Nanobody substitutions against a cupin domain-containing protein from Flavobacteriaceae

Target sequence: MYAIAIDNTIAQQPFDGLQIEHLVKTPSLEILSISLARDTVFPKHISPKDVHLVVLEGSIDFYIENQIVTLTVQQHFGFSKGVEHWVKANTDAKFLIIR

Starting nanobody, numbered sequentially along the chain: QVQLQESGGGSVQAGGSLKLSCAASGRSISNDLIGWFRQAPGQDREFVATIYRDGITFYADSVKGRFTISRDNAKNTGYLQMNSLKPEDTAVYYCAARDENLYSVAGFEFYWGQGTQVTVSS

This is the structural model for those sequences.
Amino acid sequence: MYAIAIDNTIAQQPFDGLQIEHLVKTPSLEILSISLARDTVFPKHISPKDVHLVVLEGSIDFYIENQIVTLTVQQHFGFSKGVEHWVKANTDAKFLIIR
Amino acid sequence: QVQLQESGGGSVQAGGSLKLSCAASGRSISNDLIGWFRQAPGQDREFVATIYRDGITFYADSVKGRFTISRDNAKNTGYLQMNSLKPEDTAVYYCAARDENLYSVAGFEFYWGQGTQVTVSS
Repeated sequence: MYAIAIDNTIAQQPFDGLQIEHLVKTPSLEILSISLARDTVFPKHISPKDVHLVVLEGSIDFYIENQIVTLTVQQHFGFSKGVEHWVKANTDAKFLIIR
Repeated sequence: QVQLQESGGGSVQAGGSLKLSCAASGRSISNDLIGWFRQAPGQDREFVATIYRDGITFYADSVKGRFTISRDNAKNTGYLQMNSLKPEDTAVYYCAARDENLYSVAGFEFYWGQGTQVTVSS
């Protein structure tokens, strides 16, 4: 008999610079919980897998491919592996990375 | 509400320099994100440079090291210094501003200038 467990990581993550936590990490699925305090930069990086990003709270400027994509709560944005990107938080913000 | 007026565009030979200005009226833009964007014929508008109210700047890779964004809040004006210009820099350049105390819905909400032509001949 297995138990159903509730994870409160997202709710408990502080707005203190850049905070990254794995909610799920298996060979077939990663879900990262990202928290950014207002004005924080998530520096330029790439993902090794295609990404689906979902904003849970707040607003971010997402820089990719010579574009700025401003995202806010309940918006979804997908992008390809290997493409350089970075983020500036417009507010305290939380979003998921699903890959 | 803010109105943005670009100036400083024109024609220059490759290797030359231009300085674009973006004068704002209607309200102070000292708390705004100021951006420069450009669009060449038949291409999508692309980000060139941004400066946030906290002083953080970002540049497109194609212009990094050659272009410098700055602002003078006392003059309510943003600037783009463009050095070592190349024919590939030929485009209409747009100034944009967004109040950093507001966030936008899907995409981003900038107030836009009318654009100024920059032409770089080889």

All structures and binding effects here are model predictions, so experiments could tell a different story.

1. The first variant combines T57I in CDR2 with F108L in CDR3. Thr57 has no steady target contact, while Phe108 rests against the target's Thr70. The pair is predicted to improve binding and becomes the running best. Ile57 stays clear of the target, and Leu108 packs on both Thr70 and Thr72. A flexible aliphatic side chain may suit these threonines, though either substitution could be responsible.

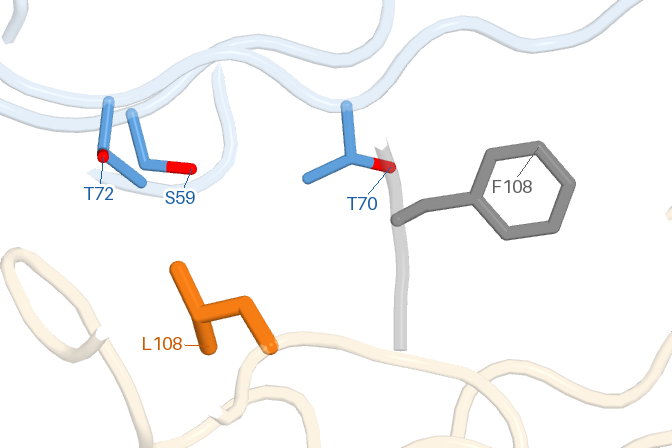
F108L beside target Ser59, Thr70 and Thr72, with the old binder overlaid on the new pose, the old side chain gray, the new one orange and target residues blue. The close-ups each come from a single predicted structure, whose polar contacts are dashed; the discussion ignores those that don't recur across predictions.

2. Next are Y52D and L108V. Tyr52, in CDR2, hydrogen-bonds to target Asp61 and Tyr63 and packs against them and Lys88, while Leu108 covers the two threonines. This variant is expected to be a much weaker binder, with no reliable placement on the target. Aspartate removes the ring and brings a negative charge toward target Asp61, a likely problem, although the shorter valine may contribute.

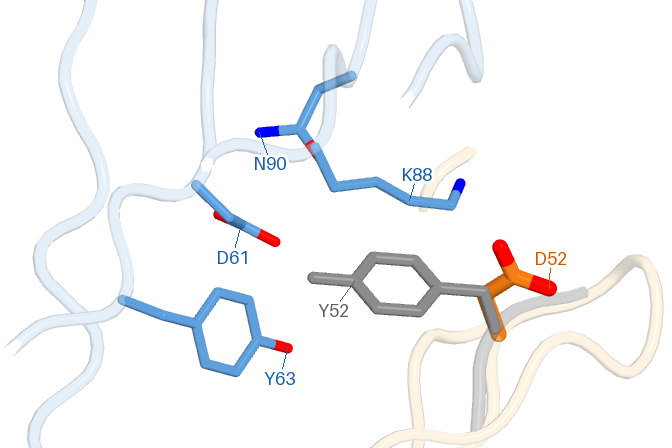
Y52D overlaid on the earlier pose, with target Asp61, Tyr63 and Lys88.

3. Y52R replaces the same tyrosine, and D54N neutralizes a CDR2 aspartate that forms a salt bridge with target Lys88 near the like-charged Asp39. The variant comes out far behind in the prediction, and its binding mode is uncertain. Arginine could in principle pair with target Asp61, but it puts a positive charge near Lys88 just as Asn54 gives up the salt bridge.

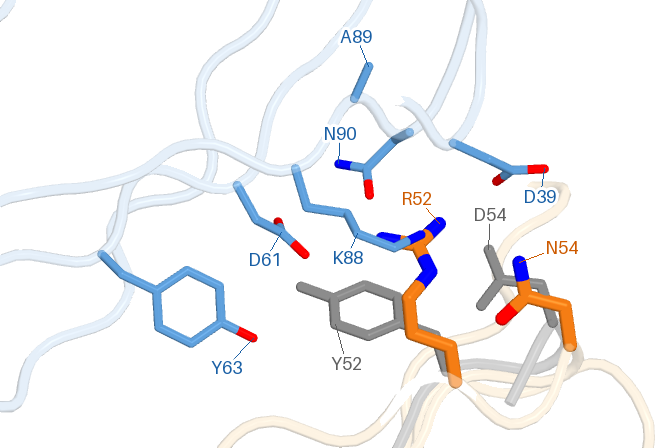
Y52R and D54N overlaid on the earlier pose, with target Asp39, Asp61, Tyr63 and Lys88.

4. L102G and V105A shrink two CDR3 residues. Leu102 has no persistent target contact, and Val105 only grazes target Thr72. Together they are predicted to be helpful, and both join the running best. Gly102 makes no steady contact either, and Ala105 still grazes Thr72, so the contacts don't explain the gain. The loop may simply settle more easily with smaller side chains.

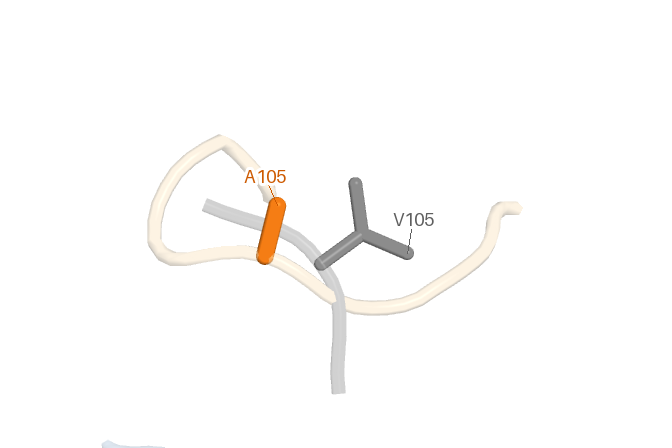
V105A, with no target residue close enough to be drawn.

5. Y52W enlarges the ring that bonds to target Asp61 and Tyr63, while N101E changes a CDR3 asparagine that brushes target Arg38. The combination is predicted to impair binding severely. Trp52 packs on Asp61, Tyr63 and Lys88 and keeps the hydrogen bond to Tyr63, but loses the one to Asp61. Glu101 gains a salt bridge with Arg38, while the binder's Glu100 loses its backbone hydrogen bond to that residue. The new contacts apparently cannot make up for the lost bonds.

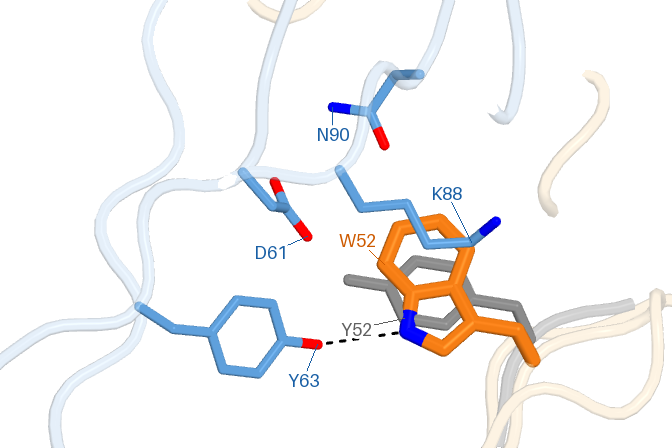
Y52W with target Asp61, Tyr63, Lys88 and Asn90.

6. This variant carries I56L and R98I. Ile56, in CDR2, lies against target Lys88. Arg98, in CDR3, forms a salt bridge with target Asp61 and hydrogen-bonds to Thr70 and Asn90. Predicted binding is far weaker, and no convincing complex emerges. Isoleucine can supply neither arginine's charge nor its hydrogen bonds, which makes R98I a likelier cause than the conservative I56L.

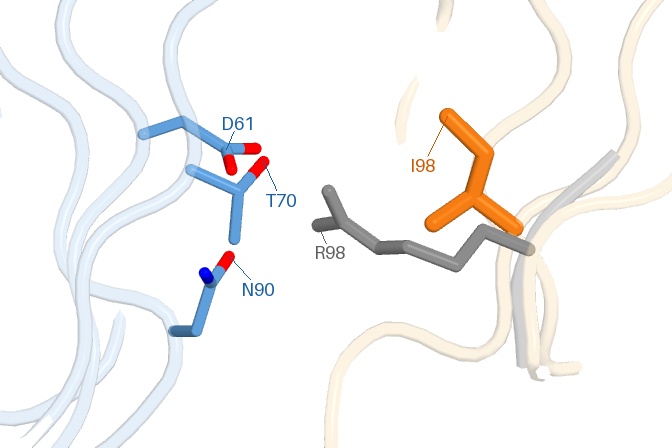
R98I overlaid on the earlier pose, with target Asp61, Thr70 and Asn90.

7. Y52V swaps the hydrogen-bonding tyrosine for a small branched residue. R53K alters its CDR2 neighbor, which pairs with target Asp39 while sitting near the positive Arg38. The two are predicted to be very harmful, leaving the pose unresolved. Lysine preserves the charge, so suspicion falls mainly on valine, which lacks both tyrosine's reach and its hydroxyl.

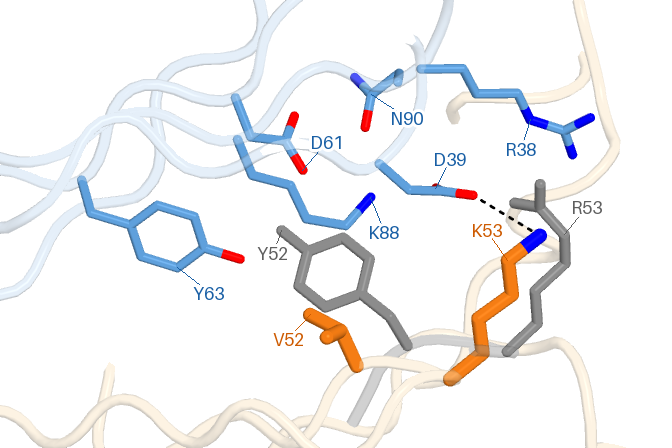
Y52V and R53K with target Arg38, Asp39, Asp61, Tyr63 and Lys88.

8. Y52L puts a longer aliphatic residue at the tyrosine's site by target Asp61, Tyr63 and Lys88. Y59F removes the hydroxyl from a CDR2 residue that only skims target Trp86. This variant falls far behind in the prediction and has no dependable pose. Since Tyr59 is peripheral, the likely lesson is that hydrophobic bulk at 52 cannot replace a hydrogen-bonding ring.

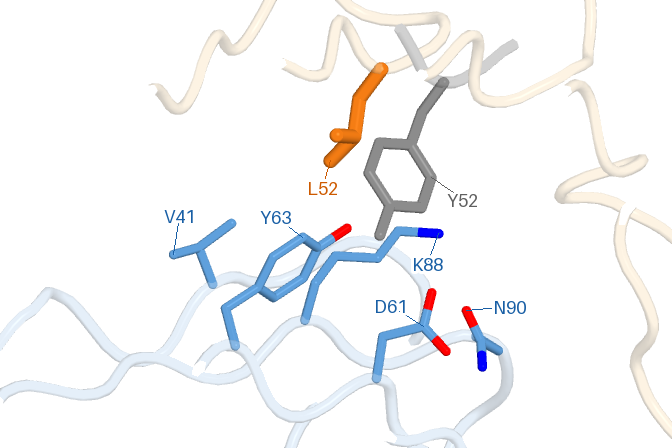
Y52L with target Val41, Asp61, Tyr63 and Lys88.

9. L33F, I56T and Y103N change one residue in each CDR. Leu33 lightly touches target Asp61, Ile56 packs on Lys88, and Tyr103 has no steady contact in the running best. The variant is expected to be a stronger binder, and all three substitutions are carried forward. Phe33 brushes Asp61, Tyr63 and Ile68, Thr56 keeps the Lys88 contact, and Asn103 hydrogen-bonds to the backbone of target Asp92. The binder's Tyr52 also packs on target Asp61, and Asp54 on Asp39. A snugger fit and the added hydrogen bond could both help, but their shares can't be separated.

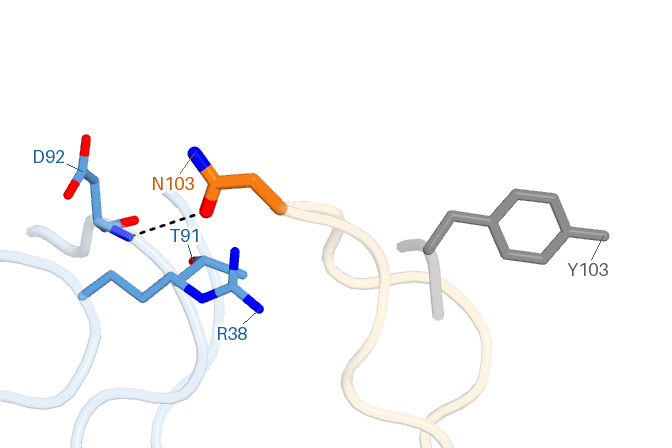
Y103N with target Arg38, Thr91 and Asp92, the old binder overlaid on the new pose.

10. F33S removes the ring that brushes target Asp61, Tyr63 and Ile68, and G102Q adds a side chain where glycine just reaches target Arg38. The prediction puts this variant far behind. Neither new residue holds a target contact, and the nanobody shifts. It loses the packing of Glu46 on target Asn66 and of Tyr52 on Asp61, along with Arg53's salt bridge to Asp39. Phe33 may brace the interface despite its light contacts, or the loop may need glycine's flexibility.

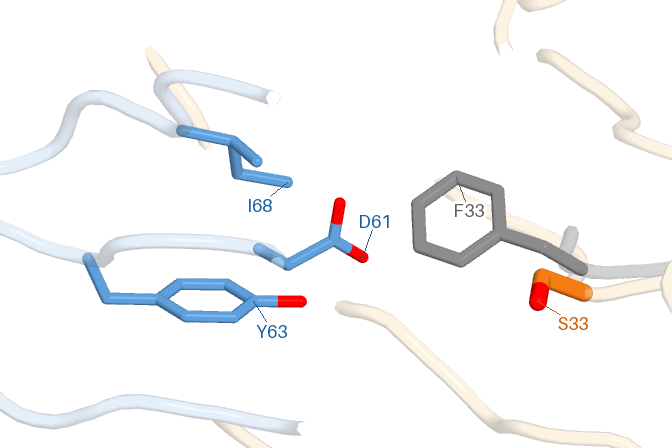
F33S with target Asp61, Tyr63 and Ile68.

11. N103L replaces the asparagine bonded to the backbone of target Asp92, and L108H replaces the leucine on Thr70. The pair is predicted to be essentially harmless, but with no gain the running best stays. Leu103 only skims target Asn90 and Thr91, His108 makes no steady contact, and Arg53 loses its salt bridge to Asp39. Those interactions appear dispensable, at least in this combination.

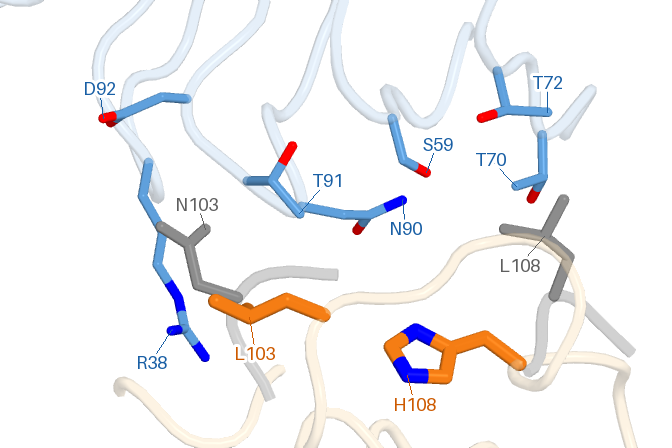
L108H and N103L with target Thr70, Thr72, Asn90, Thr91 and Asp92.

12. Y52R and L108V now appear together, replacing the tyrosine at target Asp61, Tyr63 and Lys88 and the leucine on Thr70. A much weaker binder is expected, and no trustworthy pose is found. The Asp54 side chain is retained this time, so D54N isn't needed for such a drop. With position 108 tolerating histidine in variant 11, losing Tyr52 is the more plausible cause.

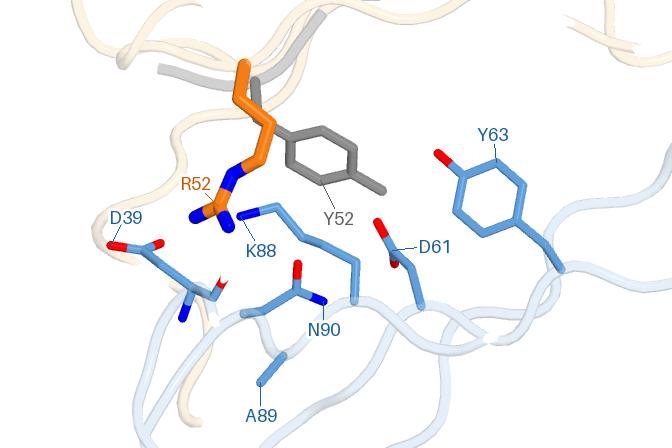
Y52R overlaid on the earlier pose, with target Asp61, Tyr63 and Lys88.

13. T50L and D54R both lie in CDR2. Thr50 hydrogen-bonds to target Tyr63, and Asp54 pairs with Lys88 while packing on Asp39. They are predicted to impair binding greatly, with no clear docking arrangement. Leucine cannot make the threonine's hydrogen bond, and arginine would repel Lys88 even if it suited Asp39. Either could account for the loss.

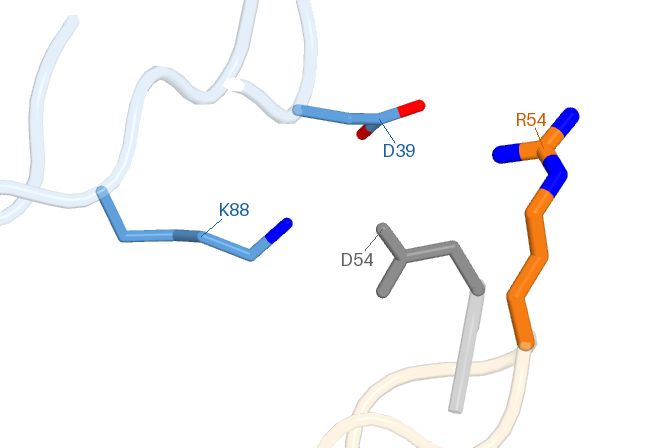
D54R overlaid on the earlier pose, with target Asp39 and Lys88.

14. Here the substitutions are R53E, N103W and L108Q, at residues that contact target Asp39, Asp92 and Thr70, respectively. The set is predicted to be strongly harmful, and the nanobody's placement is unreliable. Glu53 might favor target Arg38, but it adds negative charge near Asp39 and the binder's own Asp54. The bulky Trp103 may also fit poorly, so the cause stays open.

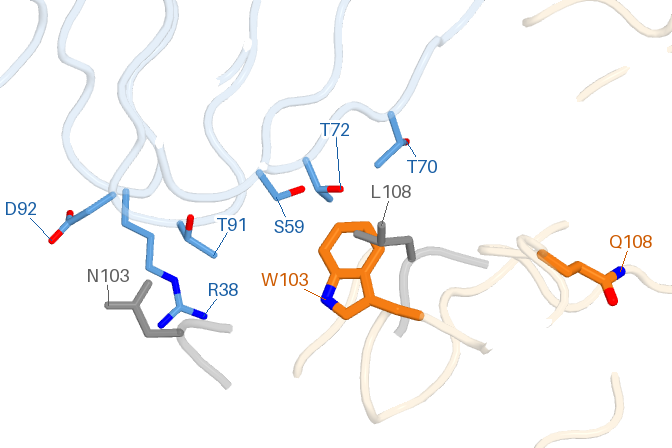
N103W and L108Q overlaid on the earlier pose, with target Thr70, Thr72, Thr91 and Asp92.

15. F33V, T50L and L108I change the ring brushing target Asp61, Tyr63 and Ile68, the threonine bonded to Tyr63, and the leucine on Thr70. This variant comes out far behind in the prediction, without a well-defined complex. It repeats T50L from variant 13 and shrinks position 33 as in variant 10. That suggests the fit around target Tyr63 is sensitive, though it isolates neither position.

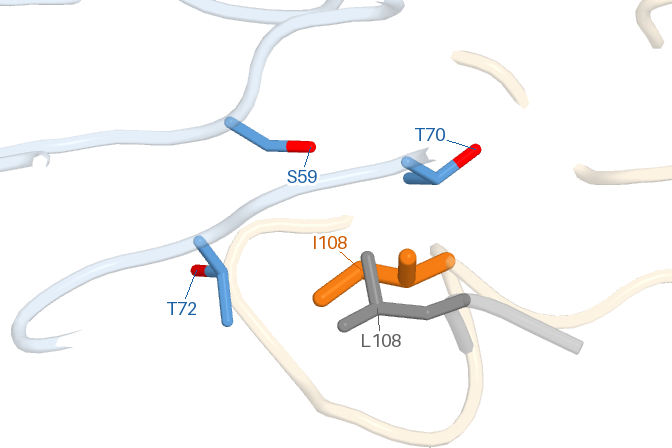
L108I with target Ser59, Thr70 and Thr72.

16. T56I restores the starting residue against target Lys88, and N103D puts a charge on the side chain that bonds to the backbone of Asp92. Predicted binding drops sharply, and no pose is convincing. Ile56 was accommodated in earlier running bests, which points toward Asp103. Losing the hydrogen bond was tolerated with leucine, so repulsion from target Asp92 is the better guess.

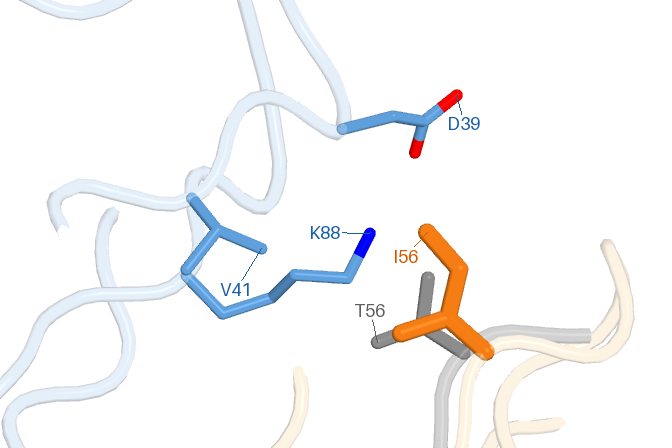
T56I overlaid on the earlier pose, with target Asp39, Val41 and Lys88.

17. T56D changes the threonine on target Lys88, while G102L and L108F restore starting residues at positions that graze Arg38 and pack on Thr70. The result is expected to be a far weaker binder. None of the three holds a steady contact, so Asp56 forms no salt bridge with Lys88. The pose moves, costing Tyr52 its packing on target Asp61 and Phe58 its packing on Val41. Partly undoing two earlier gains may matter as much as the new charge.

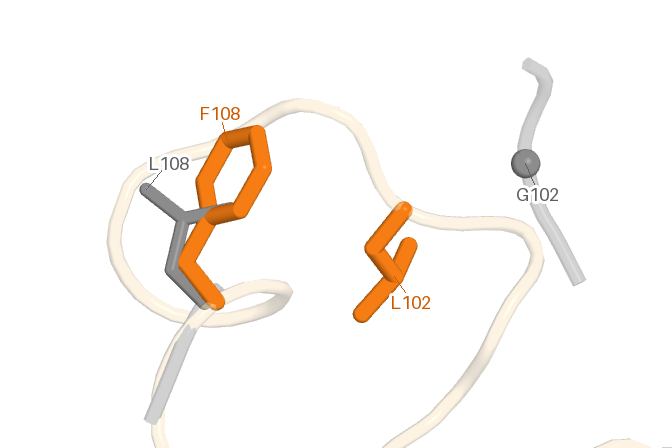
L108F and G102L, the old binder overlaid on the new pose, with no target residue close enough to be drawn.

The best design overall is variant 9, carrying L33F, I56T, T57I, L102G, Y103N, V105A and F108L. It is predicted to bind far better than the starting nanobody, with a confidently modelled interface.

Final sequence: QVQLQESGGGSVQAGGSLKLSCAASGRSISNDFIGWFRQAPGQDREFVATIYRDGTIFYADSVKGRFTISRDNAKNTGYLQMNSLKPEDTAVYYCAARDENGNSAAGLEFYWGQGTQVTVSS

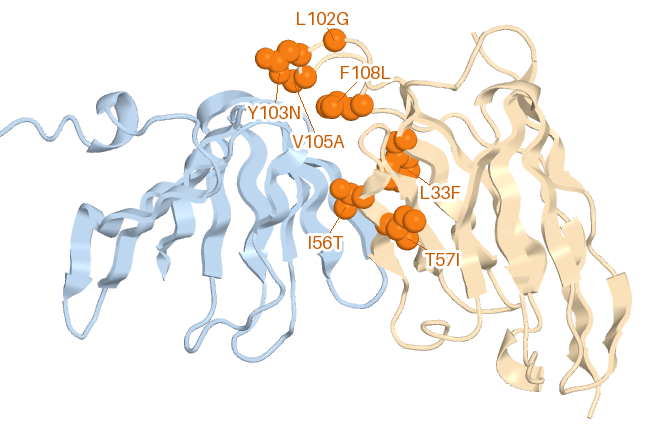
The final complex, with the target pale blue, the binder pale orange and side chains that differ from the start as orange spheres.

The predictions favor a binder that combines aromatic packing with polar bonds on the target's strand residues Asp61, Tyr63 and Lys88. Tyrosine at binder position 52 has the strongest support, since every variant replacing it falls far behind, although each also carries another substitution. Around it, the favored residues are Arg98 to pair with target Asp61, Thr50 to hydrogen-bond to Tyr63, and Asp54 to pair with Lys88.

The modelled interface also rests on residues that were never varied. Phe58 packs on target Val41, Tyr63, Trp86 and Lys88. In the framework, Phe37 and Phe47 cover target Ile68, while Arg45, Glu46 and Phe47 hydrogen-bond to Asn66 or Gln67.

At the margins, the predictions favor a large ring at 33, threonine at 56, small residues at 102 and 105, and uncharged asparagine or leucine at 103, with leucine or histidine acceptable at 108. They argue against trading the central hydrogen bonds for hydrophobic bulk, and against placing positive charge beside target Lys88 or extra negative charge beside Asp61, Asp39 or Asp92.